Biochemist: A tryptophan stands out among the valines, alanines and basic residues on the strands of our target, a protein of the polyketide cyclase / dehydrase and lipid transport family.

The target sequence is: MTQRRITLIMPASAAEAFEAFHNHDIRRQWDTLLSAAGVEGGGNHPYIGAITFNQGRGWKRHFALRTRFVNYLPPKVAAAVLVEPAGWFHWWAASMRHRDLGNQTSELIYTFNVQLRPRWLGWLLDPLVQRIFEYETRQRFAAMAGYLRDRNDTQAS

The starting nanobody, numbered sequentially rather than by an antibody scheme, is: QVQLVESGGGLVQPGGSLRLSCAASGRMDDEDAMNWVRQPPGKGLEWVSGINLDGGVKTYADSVEGRFTIIRDNDKKMVYLQMTSLKTEDTAVYYCARTDVEEDVLKYEGQGTQVTVSS

Modelled complex:
């Protein structure tokens, strides 16, 4: 299956960008594509072994995914996999890496793989679904970048 | 390049025990968590267990907790899965996997090792 990779420059340090994505209190402020997100059992941050959920908005609210973190090394790396096949998803996995570039900027590298079920349908539609997911994820990261830029402007005093 | 070679599978009766081994060739880098995933016959991949770099954090799927133990030996570049109290539901091909080293989220490149639990 084709893996997709998104590389972006964030207007914040690696630690700030990592926190903005993985702290649920912050993520809800900028991530307009979610209706719900959290760590099962409570808490604001994932950890290795934690199960997190992400539920979309509108018609996408029926596509909540439960994922388990298989790597979590703030502020450098987070990686998660689908806990069990859910709805049309046979497999989903993603990682997020951050590298400081200096001057309150950082590089974000997001890598993901999505496979649909049944596999004959996935063979046909996986590439399209992966392109749709990439587009939405780029929009999500653009929103995060806007949030980080606005926050850093108000804190620069 | 990192290659992962799984071994130790076999045929066992329910309630039996097996120890799976994963040998890594090449460098196991300091940011890599190691994992076991499995694929039951005719089903999709399922995450089984994970262990962080220093072995201080071990995680298990609910279905195997209390029965399986993951062990990591960085000096030997080995990861093990000690399986006890095996059930027929544990029948699968087991793969060793590492997180996000070369643009793959979970990279498993071995053939896997077959575990068959049947009476």
């Amino acid at each position: 299956m084709t893996q997709r990779r998104i590389t972006l420059i964030m207007p914040a340090s690696a630690a700030e960008a990592f926190e903005a994505f993985h702290n649920h209190d912050i993520r809800r402020q900028w991530d307009t594509l979610l209706s719900a997100a959290g760590v099962e059992g409570g808490g604001n941050h994932p950890y290795i072994g934690a199960i997190t959920f992400n539920q979309g908005r509108g018609w996408k609210r029926h596509f909540a995914l439960r994922t388990r973190f298989v790597n979590y090394l703030p502020p450098k790396v987070a990686a998660a996999v689908l806990v069990e096949p859910a709805g049309w998803f046979h497999w989903w996995a993603a990682s997020m890496r951050h590298r400081d570039l200096g001057n309150q900027t950082s590089e974000l590298i997001y890598t993901f793989n999505v496979q649909l079920r049944p596999r004959w349908l996935g063979w046909l539609l996986d590439p399209l679904v992966q392109r749709i997911f990439e587009y939405e994820t780029r929009q999500r990261f653009a929103a995060m970048a806007g949030y980080l830029r606005d926050r850093n402007d108000t804190q620069a005093s | 390049q990192v290659q992962l070679v799984e071994s130790g599978g076999g045929l066992v009766q329910p309630g039996g025990s097996l120890r799976l081994s994963c040998a890594a060739s090449g460098r196991m880098d300091d940011e890599d968590a190691m994992n076991w995933v499995r694929q039951p016959p005719g089903k999709g991949l399922e995450w089984v267990s994970g262990i962080n770099l220093d072995g201080g954090v071990k995680t298990y799927a609910d279905s195997v907790e209390g029965r399986f133990t993951i062990i990591r030996d960085n000096d030997k570049k080995m990861v093990y899965l000690q399986m006890t109290s095996l059930k027929t539901e544990d029948t699968a091909v087991y793969y060793c996997a590492r997180t996000d080293v070369e643009e793959d989220v979970l990279k498993y490149e071995g053939q896997g090792t077959q575990v068959t639990v049947s009476s």

Structural biologist: Every structure and binding outcome here is computed, and none is measured. Each step makes replacements in the template, meaning the best binder so far.

Biochemist: Would Glu31Leu/Ala33Tyr be preferred over the starting design?

Structural biologist: No, the starting design is predicted to bind better and remains the template. These replacements make CDR1, the first binding loop, more hydrophobic. Neither design docks convincingly, so contacts cannot explain the difference.

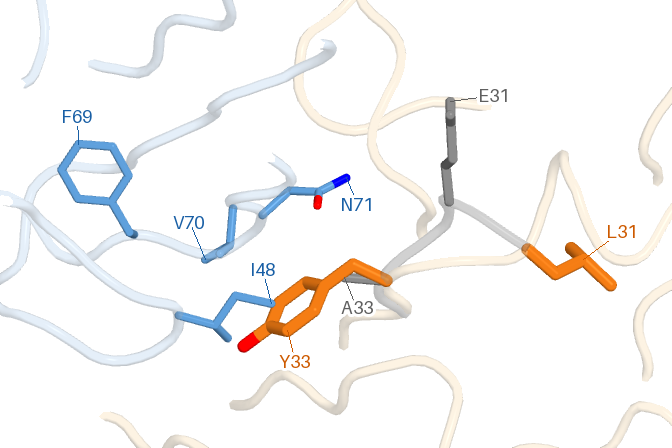
Glu31Leu/Ala33Tyr near target Ile48, Val70 and Asn71, with the old binder laid onto the new pose, old side chains gray, new ones orange and target residues blue. Throughout, dashed lines are the polar contacts of just the one model drawn; the text goes by what most predictions agree on, which may be fewer bonds.

Biochemist: Is binding preserved, improved or reduced following Val57Tyr/Val105Pro?

Structural biologist: Improved, in the prediction, and this becomes the template. A credible pose appears, with Tyr57 in CDR2 against target Tyr47, and Pro105 in CDR3 on target Ala79, Val81 and Ala93. Proline may stiffen the loop while covering these small nonpolar side chains, though either replacement could be responsible.

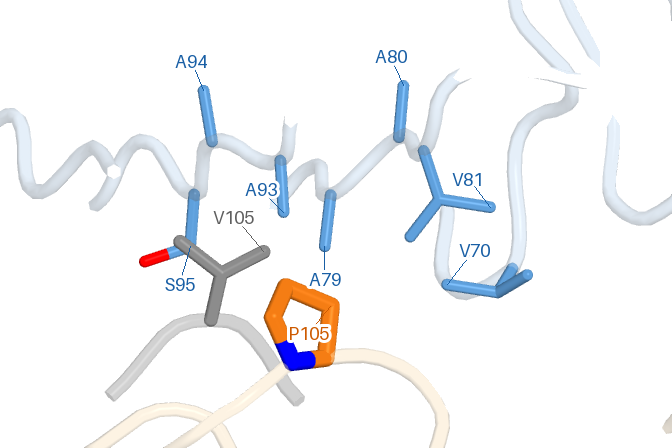
Val105Pro with target Ala79, Val81 and Ala93.

Biochemist: How does Asn52Ser/Asp104Glu/Pro105Val affect recognition of the target?

Structural biologist: Predicted recognition suffers, and the pose becomes uncertain. In the template, Asn52 of CDR2 rests on target Ile48 and hydrogen-bonds to target Asn71. Serine may be too short to do both, and valine lacks the proline ring that may shape CDR3.

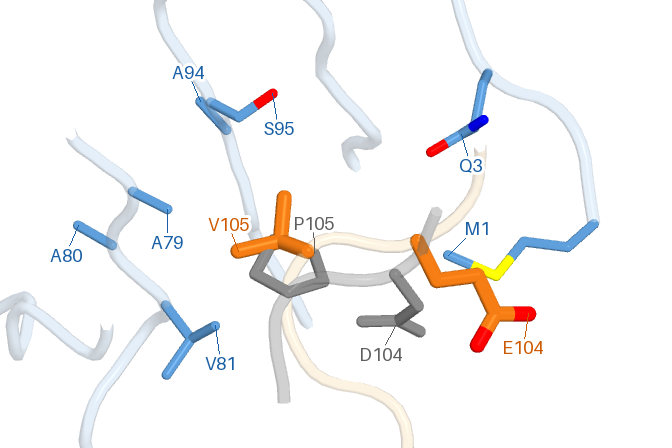
Asp104Glu/Pro105Val with target Gln3, Ala79 and Val81.

Biochemist: Were the binder to carry Gly50Arg/Leu106Phe, how would it fare?

Structural biologist: Likely far worse than the template, with no reliable placement. Gly50, at the start of CDR2, grazes target Ile48, while Leu106 in CDR3 lies against target Val70 and Val81. Both replacements add bulk where there may be little room.

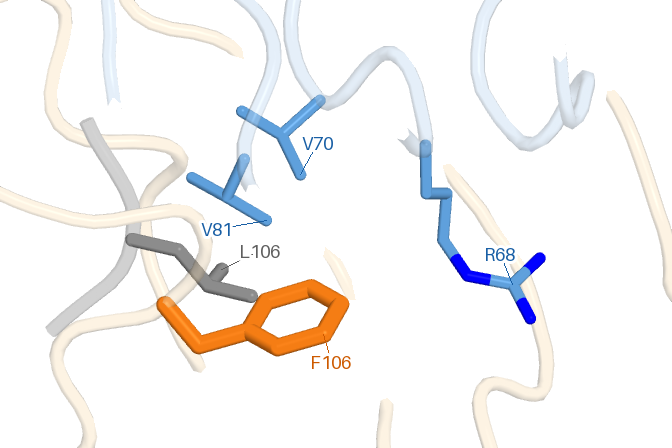
Leu106Phe laid onto the template's pose, with target Arg68, Val70 and Val81.

Biochemist: Would Asn52Ile/Val101Asp be preferred for engaging the target?

Structural biologist: No, the template is expected to bind better, and the variant finds no clear pose. Isoleucine cannot supply the side-chain hydrogen bond to target Asn71. Binder Val101 lies against target Val77 and Arg97, with a backbone hydrogen bond to Ser95, so an aspartate might pay for partial burial despite the nearby arginine.

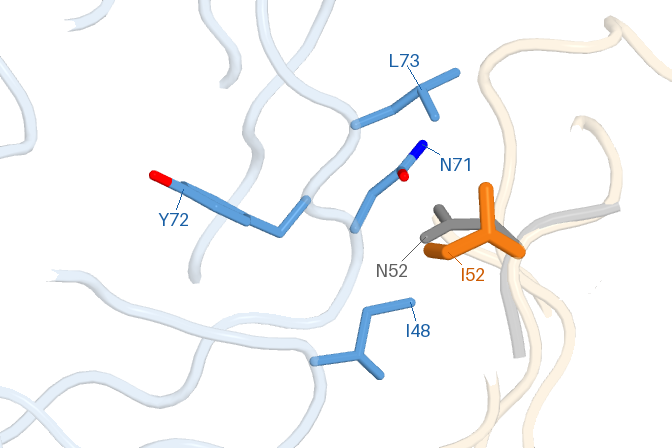
Asn52Ile laid onto the template's pose, with target Ile48, Asn71 and Leu73.

Biochemist: What becomes of binding following Asn35Asp/Thr99Leu/Glu102Asp?

Structural biologist: Predicted binding is greatly reduced, with no dependable pose. Binder Asn35 and Thr99 both hydrogen-bond to the backbone of target Val70, and neither new side chain is normally a donor. Glu102 in CDR3 forms salt bridges with target Arg5 and Arg97, which the shorter aspartate may struggle to reach.

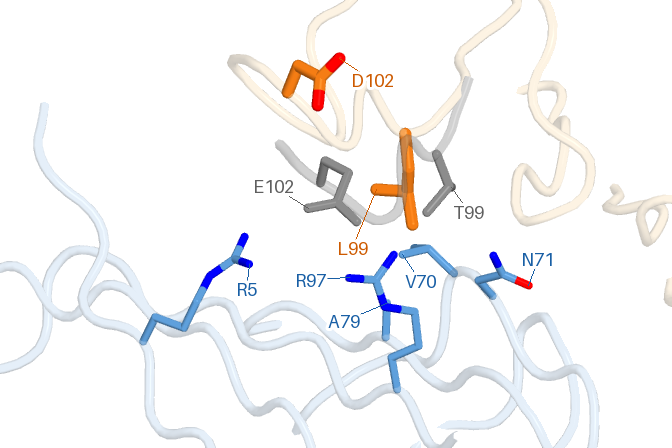
Thr99Leu/Glu102Asp laid onto the template's pose, with target Arg5, Val70 and Arg97.

Biochemist: Could you help me understand the effect of Asp32Ser/Asn52Asp?

Structural biologist: Modelled recognition suffers, and docking becomes unreliable. Binder Asp32 only brushes target Asn71, whereas Asn52 hydrogen-bonds to it. Aspartate keeps asparagine's shape but trades its donor group for a charge beside nonpolar target Ile48, a plausible cause that this pair does not isolate.

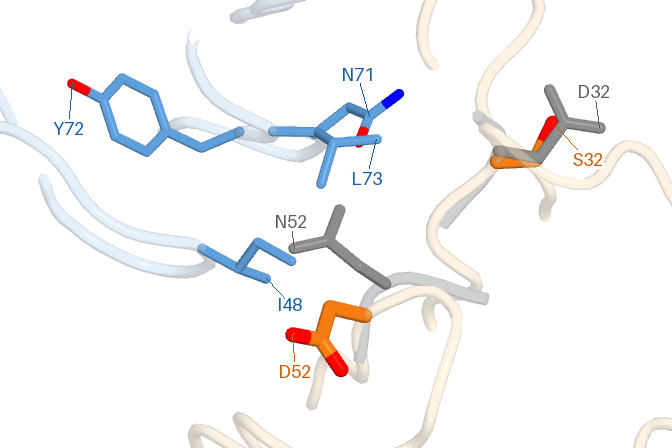
Asp32Ser/Asn52Asp with target Ile48, Asn71 and Leu73.

Biochemist: How would Glu31Asp/Glu103Tyr/Pro105Val fare against the template?

Structural biologist: Likely worse, without a settled pose. Binder Glu31 lies along target Leu73, Lys76 and Val77, forming a salt bridge with Lys76 and a backbone hydrogen bond to Asn71. Binder Glu103 hardly meets target Gln3. Shortening residue 31 could matter, but so could the new tyrosine or losing the proline again.

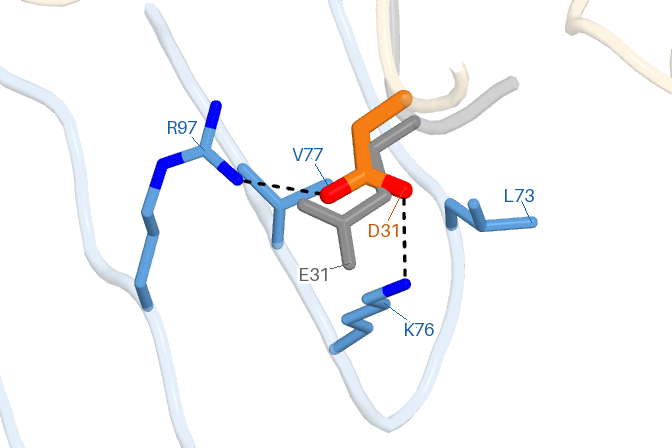
Glu31Asp with target Leu73, Lys76, Val77 and Arg97.

Biochemist: Would Ala33Gly/Asp104Asn be preferred over the template?

Structural biologist: No, the template has better predicted binding, and the variant's placement is doubtful. Glycine removes the methyl group resting on target Asn71 and may loosen CDR1. Binder Asp104 only skims target Gln3, Trp91 and Ala93, so its contacts say little about the result.

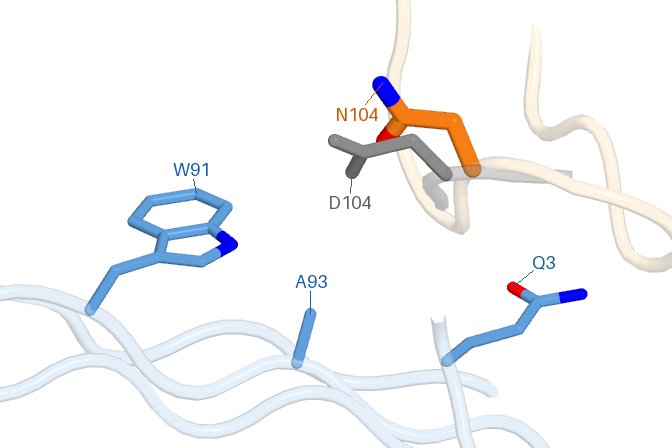
Asp104Asn with target Gln3, Trp91 and Ala93.

Biochemist: Is binding preserved, improved or reduced with Glu102Leu/Asp104Thr/Pro105Ile?

Structural biologist: Sharply reduced, by prediction, and no trustworthy pose remains. Leucine cannot form the salt bridges to target Arg5 and Arg97, and a branched side chain replaces the proline over target Ala79, Val81 and Ala93. Hydrophobicity alone seems a poor substitute for this loop's charge and shape.

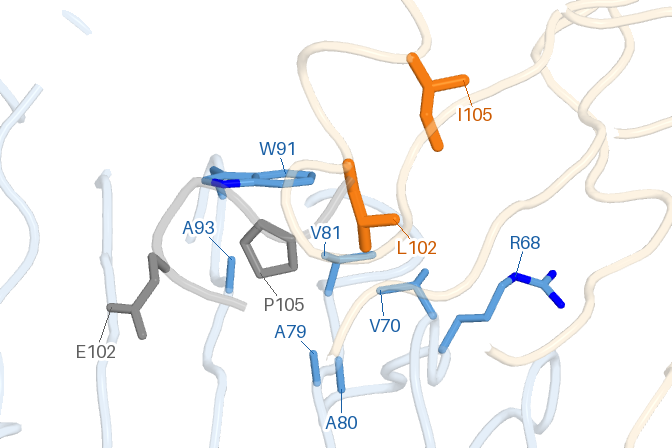
Glu102Leu/Pro105Ile laid onto the template's pose, with target Ala79, Val81, Trp91 and Ala93.

Biochemist: What does Glu31Trp/Asp54Leu/Glu102Leu do to recognition?

Structural biologist: Predicted recognition suffers badly, and the pose is unresolved. The binder gives up acids that pair with target Lys76, Arg5 and Arg97. Leucine might suit target Leu73, where Asp54 of CDR2 rests, but stripping so much negative charge probably fits this basic surface poorly.

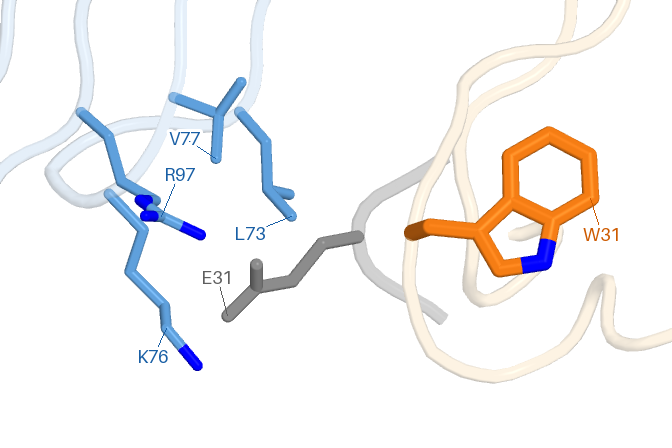
Glu31Trp laid onto the template's pose, with target Leu73, Lys76, Val77 and Arg97.

Biochemist: Were the binder to carry Gly50Asp/Ile51Gln/Asp104Ser, how would it do?

Structural biologist: Likely far worse, with no convincing docking. The old contacts are too light to explain that, since binder Gly50 and Ile51 merely graze target Ile48 and Asp104 is similarly peripheral. Residue 51 usually faces a nanobody's core, so glutamine may unsettle CDR2, while Asp50 may bury a charge.

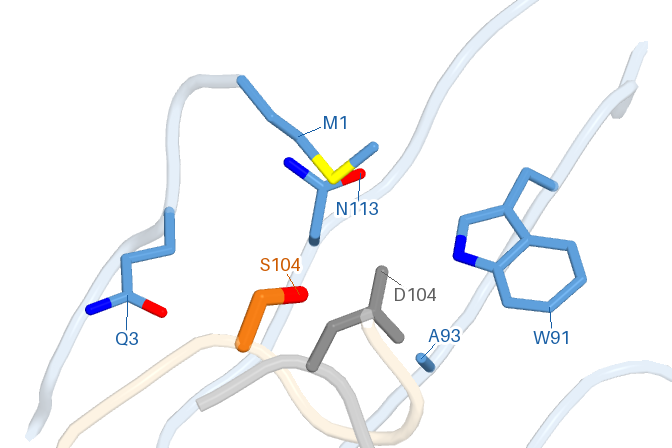
Asp104Ser with target Gln3, Trp91, Ala93 and Asn113.

Biochemist: Would Glu31Asp/Asp104Gly be preferred for engaging the target?

Structural biologist: Yes, it is predicted to bind far better and becomes the template. The pose shifts. Asp31 keeps the backbone hydrogen bond to target Asn71, but its salt bridge moves from target Lys76 to Arg97. Gly104 only brushes target Gln3 and Thr111.

In the binder's framework, Leu45 now lies against target Trp91 and makes backbone hydrogen bonds to target His90 and Gln115. Binder Asn35 loses its bond to target Val70, and binder Trp47 leaves target Ile48 and Gly49. Glycine may let CDR3 bend into this arrangement, but neither replacement appears alone, so the credit stays with the pair.

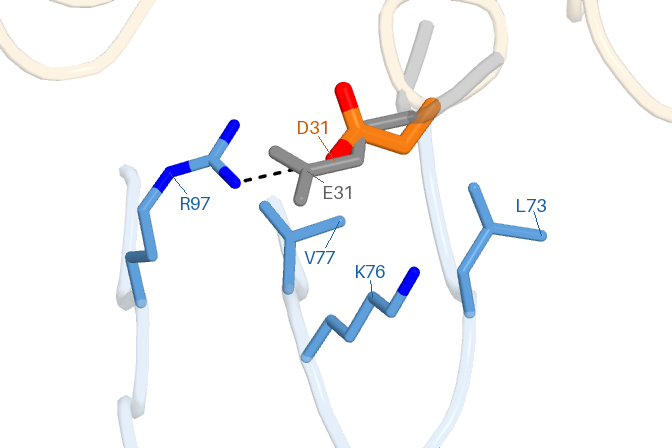
Glu31Asp beside target Leu73, Lys76, Val77 and Arg97.

Biochemist: Is binding preserved, improved or reduced following Asp32Glu/Leu53Tyr/Tyr57Ser?

Structural biologist: Improved, as computed, and all three enter the template. Their own contacts hardly explain it: residue 32 still grazes target Asn71, residue 53 has no consistent partner, and Ser57 rests on target Ile48 just as the tyrosine does in the shifted pose. Binder Asp31 gains packing against target Lys76, perhaps through a small adjustment of CDR1.

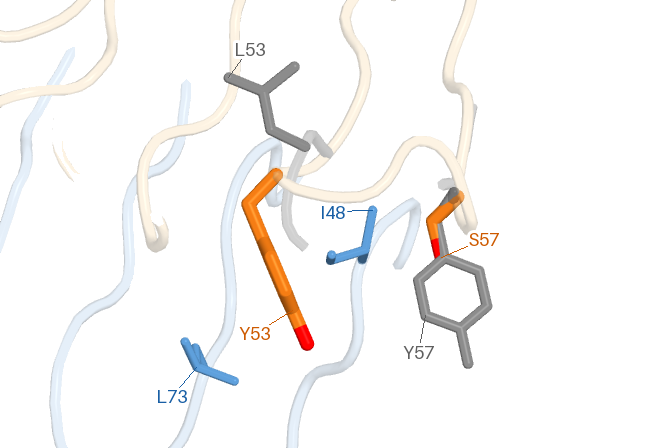
Leu53Tyr/Tyr57Ser with target Ile48 and Leu73.

Biochemist: I wonder how Ala33Asn/Tyr53Val affects recognition.

Structural biologist: Predicted recognition suffers. Asn33 trades alanine's packing on target Asn71 for a hydrogen bond, and residue 53 still lacks a steady partner. Meanwhile, binder Asp31 loses its packing and salt bridge with target Lys76, and binder Asn52 leaves target Ile48. The new bond may come at the price of displacing its neighbours.

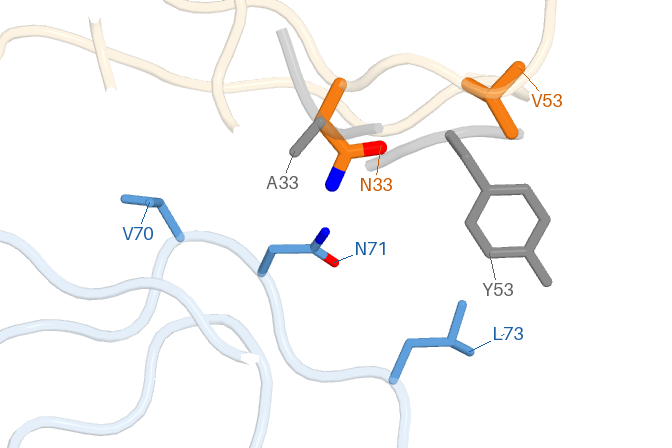
Ala33Asn/Tyr53Val with target Val70, Asn71 and Leu73.

Biochemist: How would the binder fare with Ala33Glu/Gly104Asp?

Structural biologist: Likely far worse than the template. Glu33 extends alanine's contact with target Asn71 onto Val70, while Asp104 only skims target Met1 and Gln3. Binder Thr59 reaches target Gly49, and binder Tyr60 and Glu103 gain backbone hydrogen bonds to target Arg68 and Gln3, respectively.

However, binder Asp31 and Asn52 lose their packing on target Lys76 and Ile48, and binder Leu45 loses its bond to target Gln115. Both larger residues tried at 33 in this pose accompany the same packing losses, which suggests crowding, though removing Gly104 may also contribute.

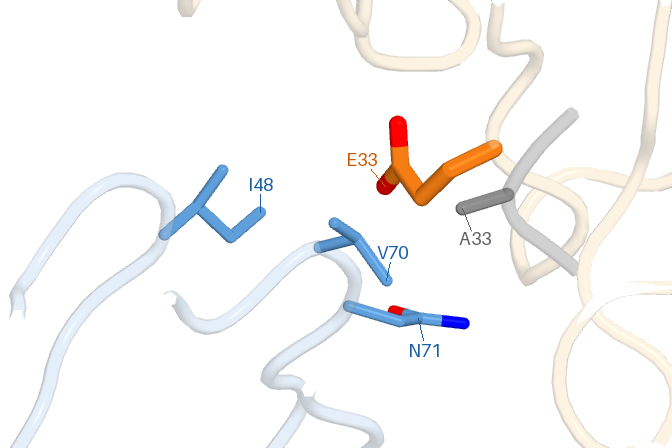
Ala33Glu with target Ile48, Val70 and Asn71.

Biochemist: Which design comes out best overall?

Structural biologist: The one carrying Glu31Asp/Asp32Glu/Leu53Tyr/Val57Ser/Asp104Gly/Val105Pro. It is predicted to bind far better than the start, with moderate confidence in its interface.

Its sequence is: QVQLVESGGGLVQPGGSLRLSCAASGRMDDDEAMNWVRQPPGKGLEWVSGINYDGGSKTYADSVEGRFTIIRDNDKKMVYLQMTSLKTEDTAVYYCARTDVEEGPLKYEGQGTQVTVSS

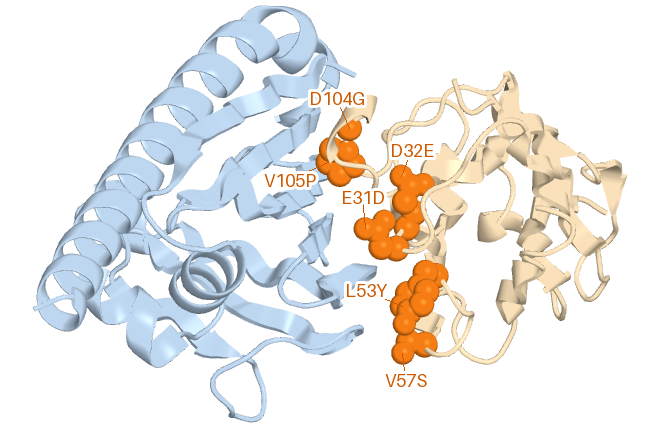
The whole final complex, with the target pale blue, the binder pale orange and side chains that differ from the start as orange spheres.

Biochemist: So what does this target want from a binder?

Structural biologist: The predictions favor compact, mostly nonpolar CDR3 side chains across its strands. Binder Pro105, following a flexible Gly104, covers target Ala93 through Ser95, Thr111 and Phe112, with a backbone hydrogen bond to Asn113. Binder Val101 meets target Ser95, Arg97 and Ile109, and Thr99 rests on target Ala79. Target Trp91 gathers the binder's hydrophobic Leu106, Leu45 and Trp47.

Around that centre, they favor acids facing basic residues: binder Asp31 with target Lys76 and Arg97, and binder Asp62 with target Arg68. A small Ala33 suits target Asn71, while the binder's neutral Asn52, Ser57 and Thr59 surround target Ile48.

Because the replacements come in groups, the cautions are inferences. The predictions disfavor added bulk or charge at binder positions 33 and 50, hydrophobic residues in place of the acids at 31 and 102, and giving up Asn52 or the glycine and proline at 104 and 105.